# Mutations in a minibinder against CutA

Target, the divalent-cation tolerance protein CutA from a Gammaproteobacteria bacterium: MSSADDIQIVFCTVPDPDSGQRIASHLVEYRLAACVNLIPEIKSVYRWKGEICTDSESLLMIKSRVADYKDLESTLCRLHPYELPEIIAVPLTNGLSAYLDWVRSIKNEAP

Starting minibinder, 85 residues: GRAGEKAEIRRMMREFRRLFLELFDRTDADDRAHNGKSPRADEMFQLLRRIYSEFREAKREFQRGNLDAARRQMRNLIARLQALQ

Computed backbone of the complex, before any changes:
């Protein structure tokens, strides 16, 4: 029985879909993610300097191996235009076995 | 009117994003050529991130309806990016 806890979803908010596309393409190209979903339009609501602010942003939903988290986080920080980017991860609890095996295989595939 | 002012500031924001992405992409390409260890790229990334933080403040001023402040901020930001070309 295969556990899914070696695979994660990392959420990363980006300022716009173009930034999101660039970052997503890089992560897949450099085998830091198997797949990245770009959600092109989200609203981010937060308190800033005593006021409630609303931003229009985009969201990356990144499927990757937990073992790659440090390199993934470092790369996101380097590519991100924010000084403090939102980067948070949750482990998977379950998934389609063949899909999870594909995610696990991204570092083993030829270019 | 006010709608016209907002439209102008939105155009400035689109121009800012275009210039910013061009510079950020160029900086990233230079950094990759040095395996992520280019001191010049690191300095440019830091500068670009500070500029982007100021852009976010201009967006907040725009959302608050402070259009004169937002316009001044956007003008300065675009000029700074143009100088970095």
């Amino acid at each position: 029985m295969s556990s899914a806890d070696d695979i994660q979803i990392v959420f990363c908010t980006v300022p716009d879909p173009d930034s999101g596309q660039r970052i997503a393409s890089h992560l897949v190209e450099y085998r830091l993610a198997a797949c990245v979903n770009l959600i092109p339009e989200i609203k981010s609501v937060y308190r800033w300097k005593g006021e409630i602010c609303t931003d229009s942003e985009s969201l990356l939903m990144i499927k990757s191996r937990v073992a790659d988290y440090k390199d993934l986080e470092s790369t996101l920080c380097r590519l991100h235009p924010y000084e403090l980017p939102e980067i948070i991860a949750v482990p998977l609890t379950n998934g389609l076995s063949a899909y999870l095996d594909w995610v696990r295989s991204i570092k083993n595939e030829a270019p | 009117g006010r709608a016209g002012e907002k439209a102008e500031i939105r155009r400035m924001m689109r121009e800012f994003r275009r210039l910013f992405l061009e510079l950020f992409d160029r900086t990233d390409a230079d950094d990759r050529a040095h395996n992520g260890k280019s001191p010049r790229a690191d300095e440019m990334f830091q500068l670009l991130r500070r500029i982007y933080s100021e852009f976010r403040e201009a967006k907040r001023e725009f959302q608050r309806g402070n259009l004169d402040a937002a316009r001044r901020q956007m003008r300065n930001l675009i000029a700074r990016l143009q100088a970095l070309q």

The site centers on CutA's loop from His80 to Glu83. On one side are target helices bearing Arg22, His26, Glu29, Tyr30, Arg78 and Leu79, and on the other are strands bearing Tyr46, Trp48, Glu51 and Asp55. The binder's first helix lies against the helical side, while its second crosses the loop and reaches the strands.

All structures and mutation effects here come from computational prediction, not measurement. Each candidate is made from the best design so far, called the template, and compared with it.

## His24, Lys40 and Lys50

Histidine in place of Phe24, with lysine in place of both Arg40 and Arg50, is predicted to be advantageous. Phe24 rests against target Leu79, His80 and Pro81, whereas histidine concentrates on Leu79 and hydrogen-bonds to its backbone. Lys50 forms a salt bridge with target Glu83, and position 40 has no lasting partner. Elsewhere, binder Arg32 pairs with target Glu29, although some second-helix hydrogen bonds disappear. No mutation can be credited alone, and all three enter the template.

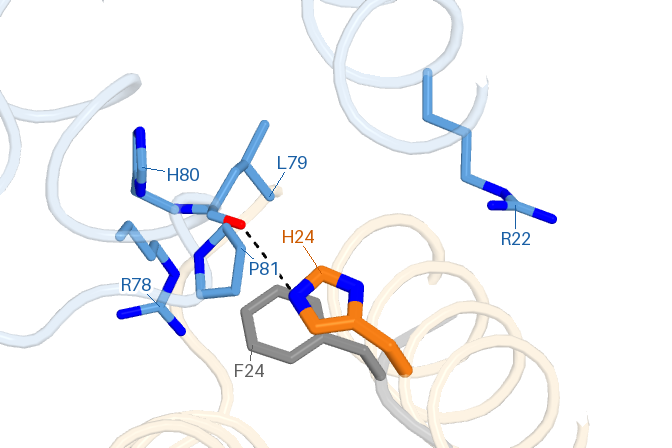
Histidine (orange) in place of Phe24 (gray), with target residues including Leu79, His80 and Pro81 in blue. In every panel, a dashed line is a polar contact in that particular model; the description keeps to bonds found in a majority of the models.

## Tyr21, Trp36 and Ile52

With tyrosine in place of Leu21, tryptophan in place of Gly36 and isoleucine in place of Tyr52, predicted binding is far weaker. Tyr21 hydrogen-bonds to target Asp16 and Trp36 leans on target Arg78. Ile52, however, keeps only Tyr82 of its target partners, losing Pro15 and Pro81. That loss may outweigh the gains, though the effects are not separated.

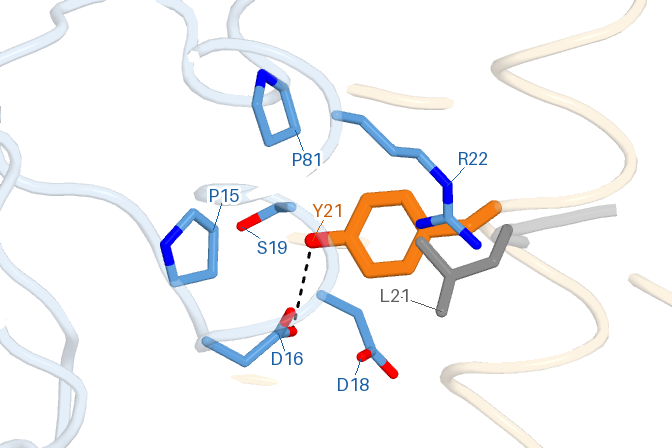
Tyrosine in place of Leu21, near target Asp16, Ser19 and Arg22.

## Gly21

Glycine in place of Leu21 is predicted to be tolerated, and the template is unchanged. This first-helix leucine only grazes target Asp18, Ser19 and Arg22, so there is probably little to lose.

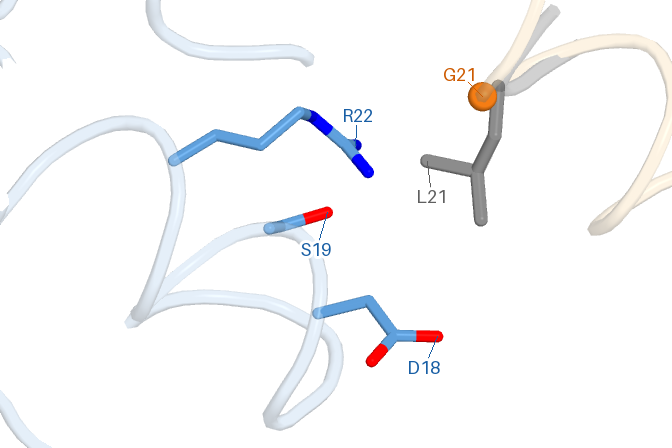
Glycine in place of Leu21, beside target Asp18, Ser19 and Arg22.

## Asn32

Predicted affinity falls with asparagine in place of Arg32. From the first helix, arginine hydrogen-bonds to target His26, pairs with Glu29 and lies against Tyr30. The shorter, neutral amide manages only a hydrogen bond to that tyrosine.

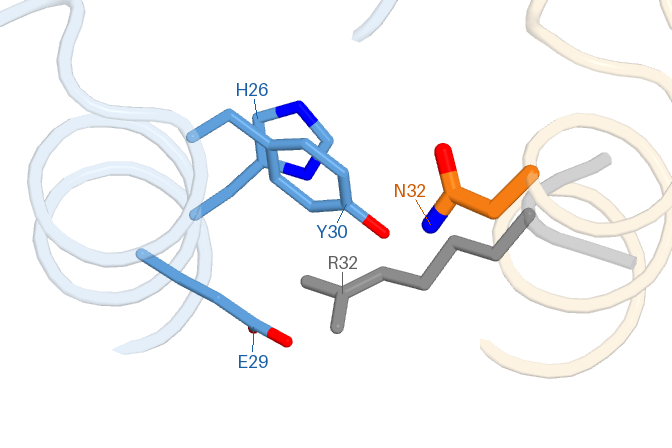
Asparagine in place of Arg32, with target His26, Glu29 and Tyr30.

## Val32

Valine in place of Arg32 is predicted to destabilize the complex. It scarcely reaches target Tyr30 and has no polar group for His26 or Glu29. New contacts along the binder's second helix apparently do not compensate.

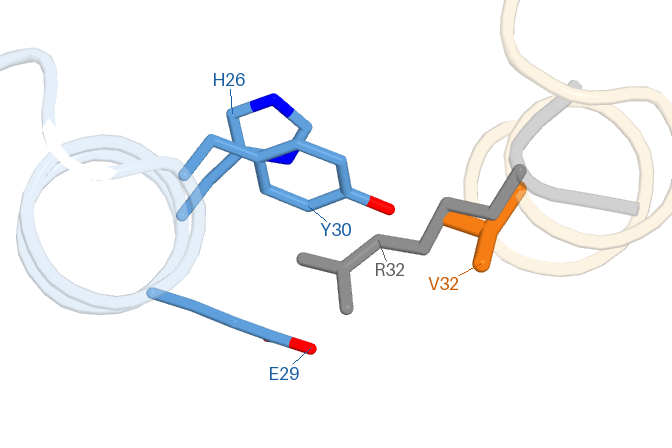
Valine in place of Arg32, near target His26, Glu29 and Tyr30.

## Ser32

Serine in place of Arg32 also weakens predicted binding, leaving only a faint touch on target Tyr30. Polar and nonpolar replacements alike fall short, which suggests that this position needs arginine's reach and positive charge. Arg32 stays.

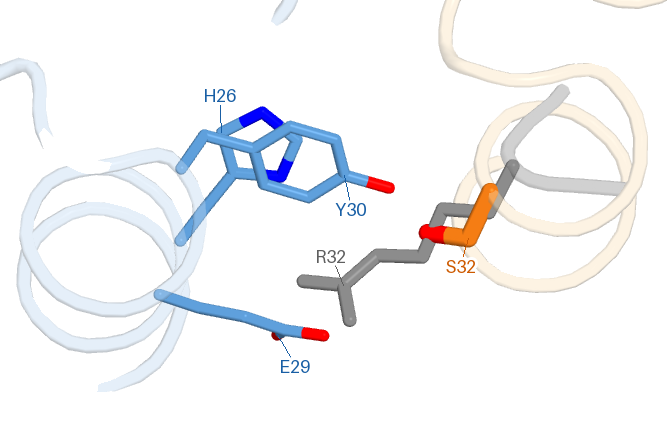
Serine in place of Arg32, beside target His26, Glu29 and Tyr30.

## Glu31, Lys57 and Ile64

Together, glutamate in place of Asp31, lysine in place of Glu57 and isoleucine in place of Arg64 are predicted to be damaging. Glu31 preserves a salt bridge to target Arg78, but binder Asp42 and Phe45 lose hold of that arginine. Ile64 trades a salt bridge with target Glu51 for packing against it and Trp48, while binder Lys57 remains marginal. Either lost charge pair could contribute.

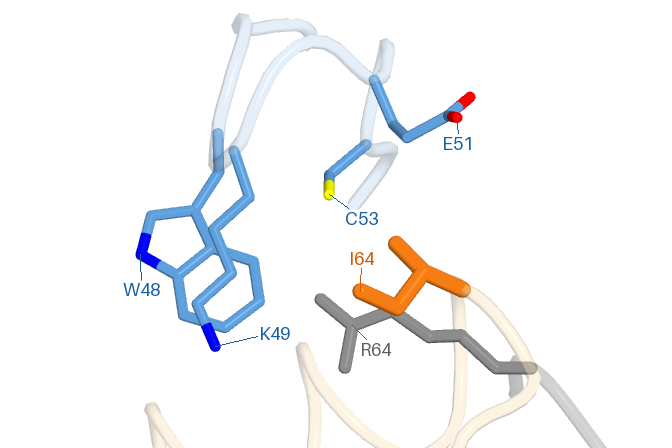
Isoleucine in place of Arg64, near target Trp48 and Glu51.

## Ala56

Alanine in place of Arg56 lowers predicted affinity. This second-helix arginine ties the target's strands to its loop through a hydrogen bond to Tyr46, a salt bridge to Asp55 and packing against Tyr82. A methyl group maintains none of these, which likely explains the decline.

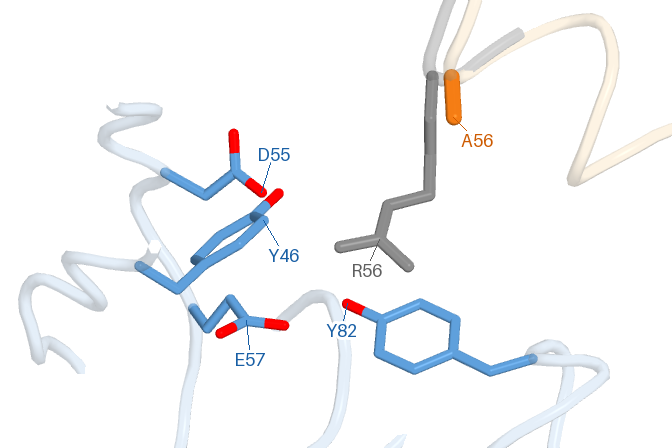
Alanine in place of Arg56, with target Tyr46, Asp55 and Tyr82.

## Leu36

Leucine in place of Gly36 is predicted to stabilize the complex. In the loop after the binder's first helix, glycine merely brushes target Arg78. Leucine settles against target His26 and Tyr30, plausibly covering their rings with nonpolar surface. It joins the template.

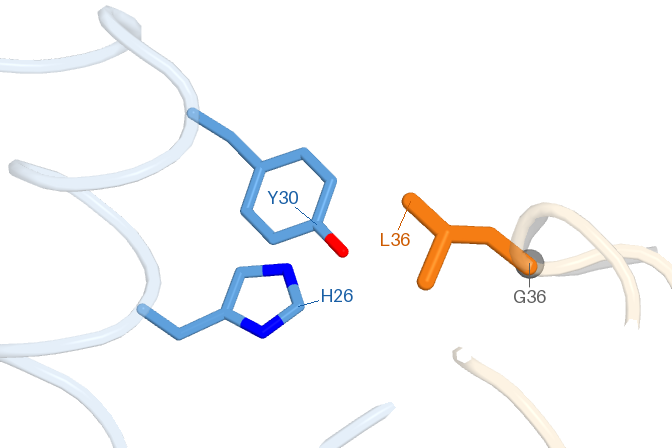
Leucine in place of Gly36, beside target His26 and Tyr30.

## Leu28

With leucine in place of Asp28, predicted binding is about the same. Glancing contact with target His26 and Leu79 gives way to packing against Leu79, without evident benefit. The template keeps aspartate.

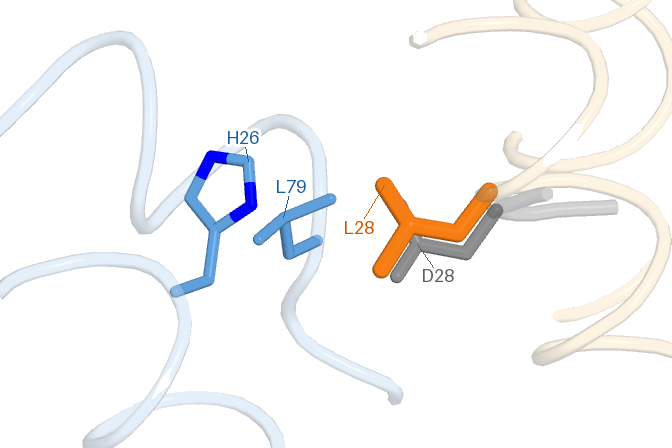
Leucine in place of Asp28, near target His26 and Leu79.

## Gly21 on the Leu36 template

On this template, glycine in place of Leu21 is again predicted to be tolerated and is not adopted. Leucine now rests on target Asp18, whereas glycine only skims target Arg22, so even that firmer contact seems dispensable.

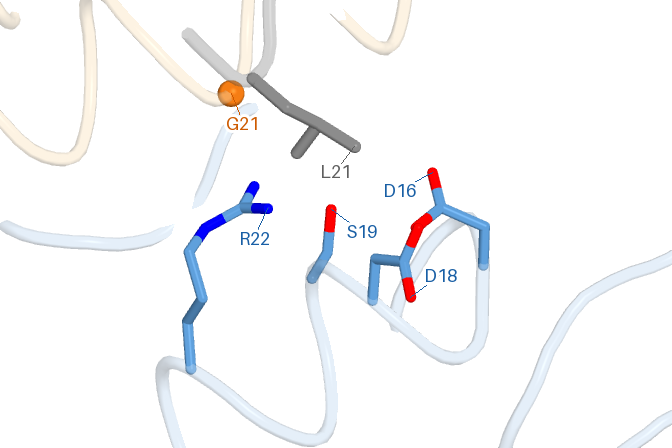
Glycine in place of Leu21, with target Asp16, Asp18, Ser19 and Arg22.

## Lys17, Leu26 and Leu31

With lysine in place of Arg17 and leucine in place of both Arg26 and Asp31, predicted affinity rises. Binder positions 17 and 26 have no persistent target contact before or after. Leu31 exchanges a salt bridge with target Arg78 for packing against it, as arginine's long hydrocarbon stem allows. Binder Asp42 still supplies a countercharge, which may make Asp31 unnecessary. All three mutations are carried forward, their shares unresolved.

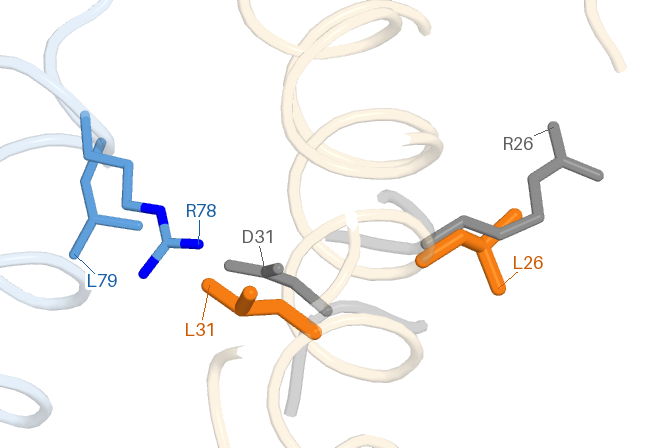
Leucine in place of both Asp31 and Arg26, with target Arg78 and Leu79.

## His28, Asn32 and Tyr36

Histidine in place of Asp28, asparagine in place of Arg32 and tyrosine in place of Leu36 are predicted to be severely damaging. His28 and Tyr36 both engage target His26, but the salt bridge to target Glu29 and the firm packing on Tyr30 vanish. This agrees with the result for Asn32 alone, although the other mutations may add to the cost.

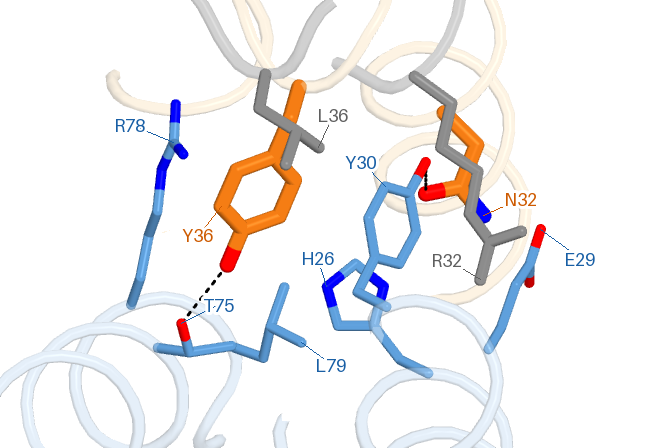
Tyrosine in place of Leu36 and asparagine in place of Arg32, near target His26, Glu29, Tyr30 and Arg78.

## Val49, Phe52 and Lys56

Valine in place of Arg49, phenylalanine in place of Tyr52 and lysine in place of Arg56 make predicted binding far weaker. The candidate cannot be placed reliably, so its contacts are unknown. In the template, Arg49 hydrogen-bonds to the backbone of target Cys77 and Arg78 and lies along the central loop, which binder Tyr52 and Arg56 also touch. Valine's side chain cannot form such bonds.

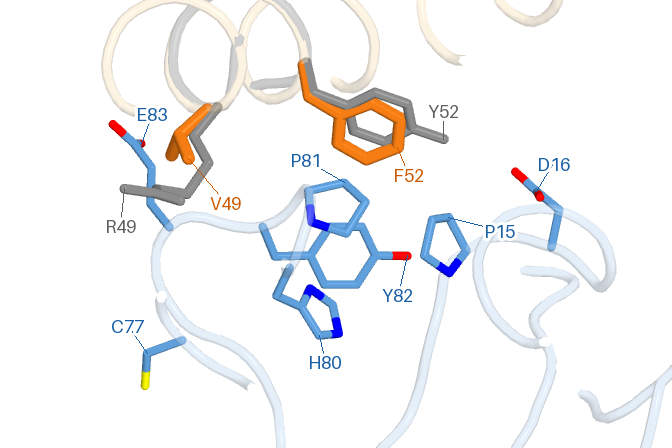
Valine in place of Arg49 and phenylalanine in place of Tyr52, overlaid on the template's pose near target Pro15, Pro81 and Tyr82.

## Glu42

With glutamate in place of Asp42, predicted affinity falls sharply. This second-helix position loses its salt bridge to target Arg78, and the backbone hydrogen bond from binder Leu36 to that arginine goes too. Since the charge is unchanged, the extra methylene probably upsets a precise geometry.

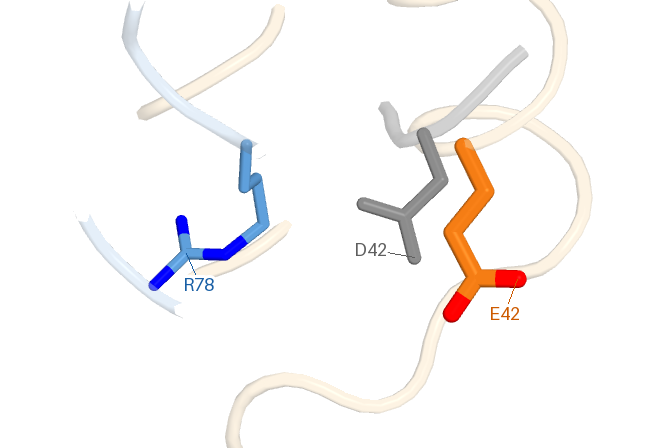
Glutamate in place of Asp42, with target Arg78.

## Val49, His53 and Gln56

Valine in place of Arg49, histidine in place of Ser53 and glutamine in place of Arg56 are predicted to destabilize the complex greatly. No trustworthy arrangement emerges from which to read new contacts. Ser53 hardly meets target Glu83 in the template, so removal of the well-connected arginines is the likelier cause.

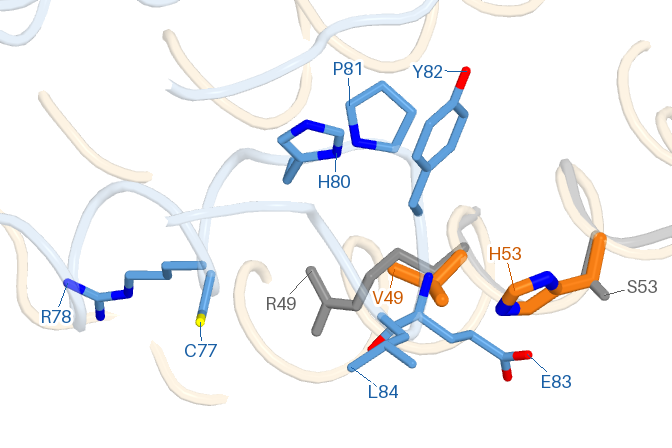
Valine in place of Arg49 and histidine in place of Ser53, overlaid on the template's pose near target Cys77, Arg78 and Glu83.

## Asn52

Asparagine in place of Tyr52 gives weaker predicted binding. Tyrosine fits against target Pro15, Pro81 and Tyr82, while asparagine just brushes Pro81 and Tyr82. This patch of rings appears to prefer a broad aromatic partner, consistent with the earlier Ile52 candidate.

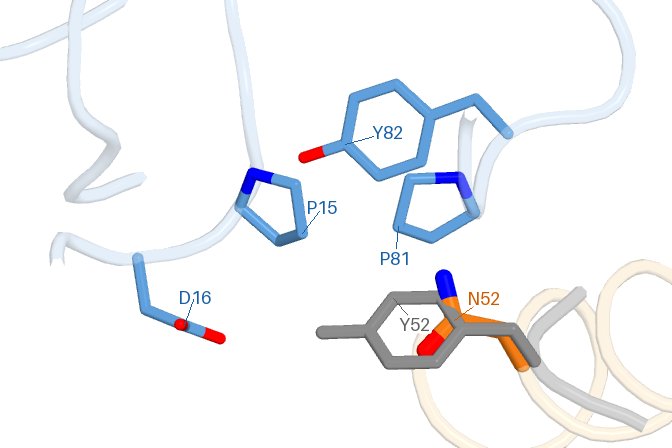
Asparagine in place of Tyr52, beside target Pro15, Pro81 and Tyr82.

## Tyr20

Tyrosine in place of Phe20 is predicted to be advantageous and enters the template. Either ring sits on target Pro81 from the first helix, and distant binder Arg60 regains contact with target Trp48. The contacts do not show why the hydroxyl helps.

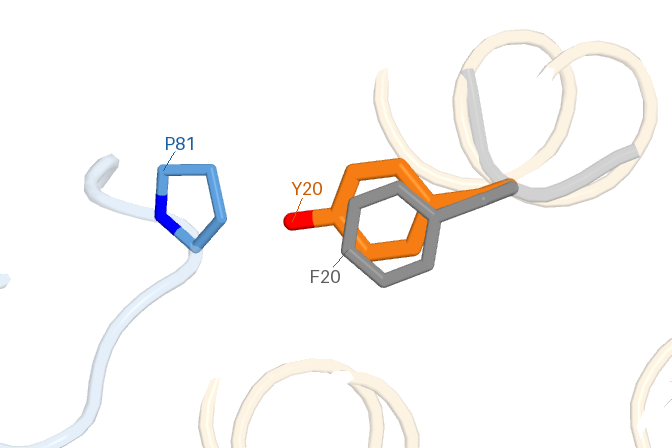
Tyrosine in place of Phe20, with target Pro81.

## Val36, Asp57 and Gln60

With valine in place of Leu36, aspartate in place of Glu57 and glutamine in place of Arg60, predicted affinity falls steeply. Asp57 gains a salt bridge to target Lys49, but Val36 lets go of target Tyr30 and Arg78. Gln60 lacks arginine's hydrogen bond to target Tyr46 and its packing on Trp48. Shorter side chains may thus loosen both ends of the interface.

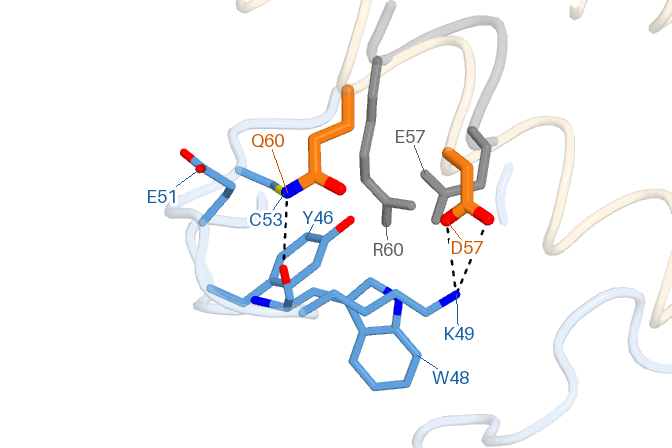
Glutamine in place of Arg60 and aspartate in place of Glu57, near target Tyr46, Trp48 and Lys49.

## The resulting design and what CutA favors

The best design is the Tyr20 candidate, with far stronger predicted binding than the start. It also carries Lys17, His24, Leu26, Leu31, Leu36, Lys40 and Lys50.

Final sequence: GRAGEKAEIRRMMREFKRLYLELHDLTDADLRAHNLKSPKADEMFQLLRKIYSEFREAKREFQRGNLDAARRQMRNLIARLQALQ

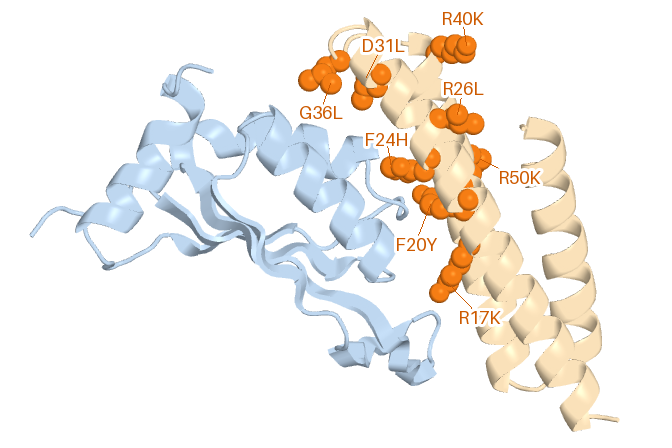
The final complex, with CutA pale blue, the binder pale orange and side chains that differ from the start as orange spheres.

At CutA's central loop, the predictions favor aromatic rings and long cationic side chains. Binder Tyr20 and Tyr52 cover target Pro81, and binder Arg56 spans target Asp55 and Tyr82. Binder Arg49 holds the backbone just before the loop, while Arg60 and Arg64 engage the target's strands, although these three are changed only alongside other mutations.

On the helical side, the predictions favor Arg32 for target Glu29, leucine at position 36 for target Tyr30, and the short acid Asp42 for target Arg78. Binder His24 and Leu31 suit target Leu79 and Arg78 respectively, with support only from combined mutations. Binder positions 21 and 28 allow some variation.

The predictions argue against shortening the binder's Arg32 or Arg56, removing the ring at position 52, or lengthening Asp42, even with its charge preserved.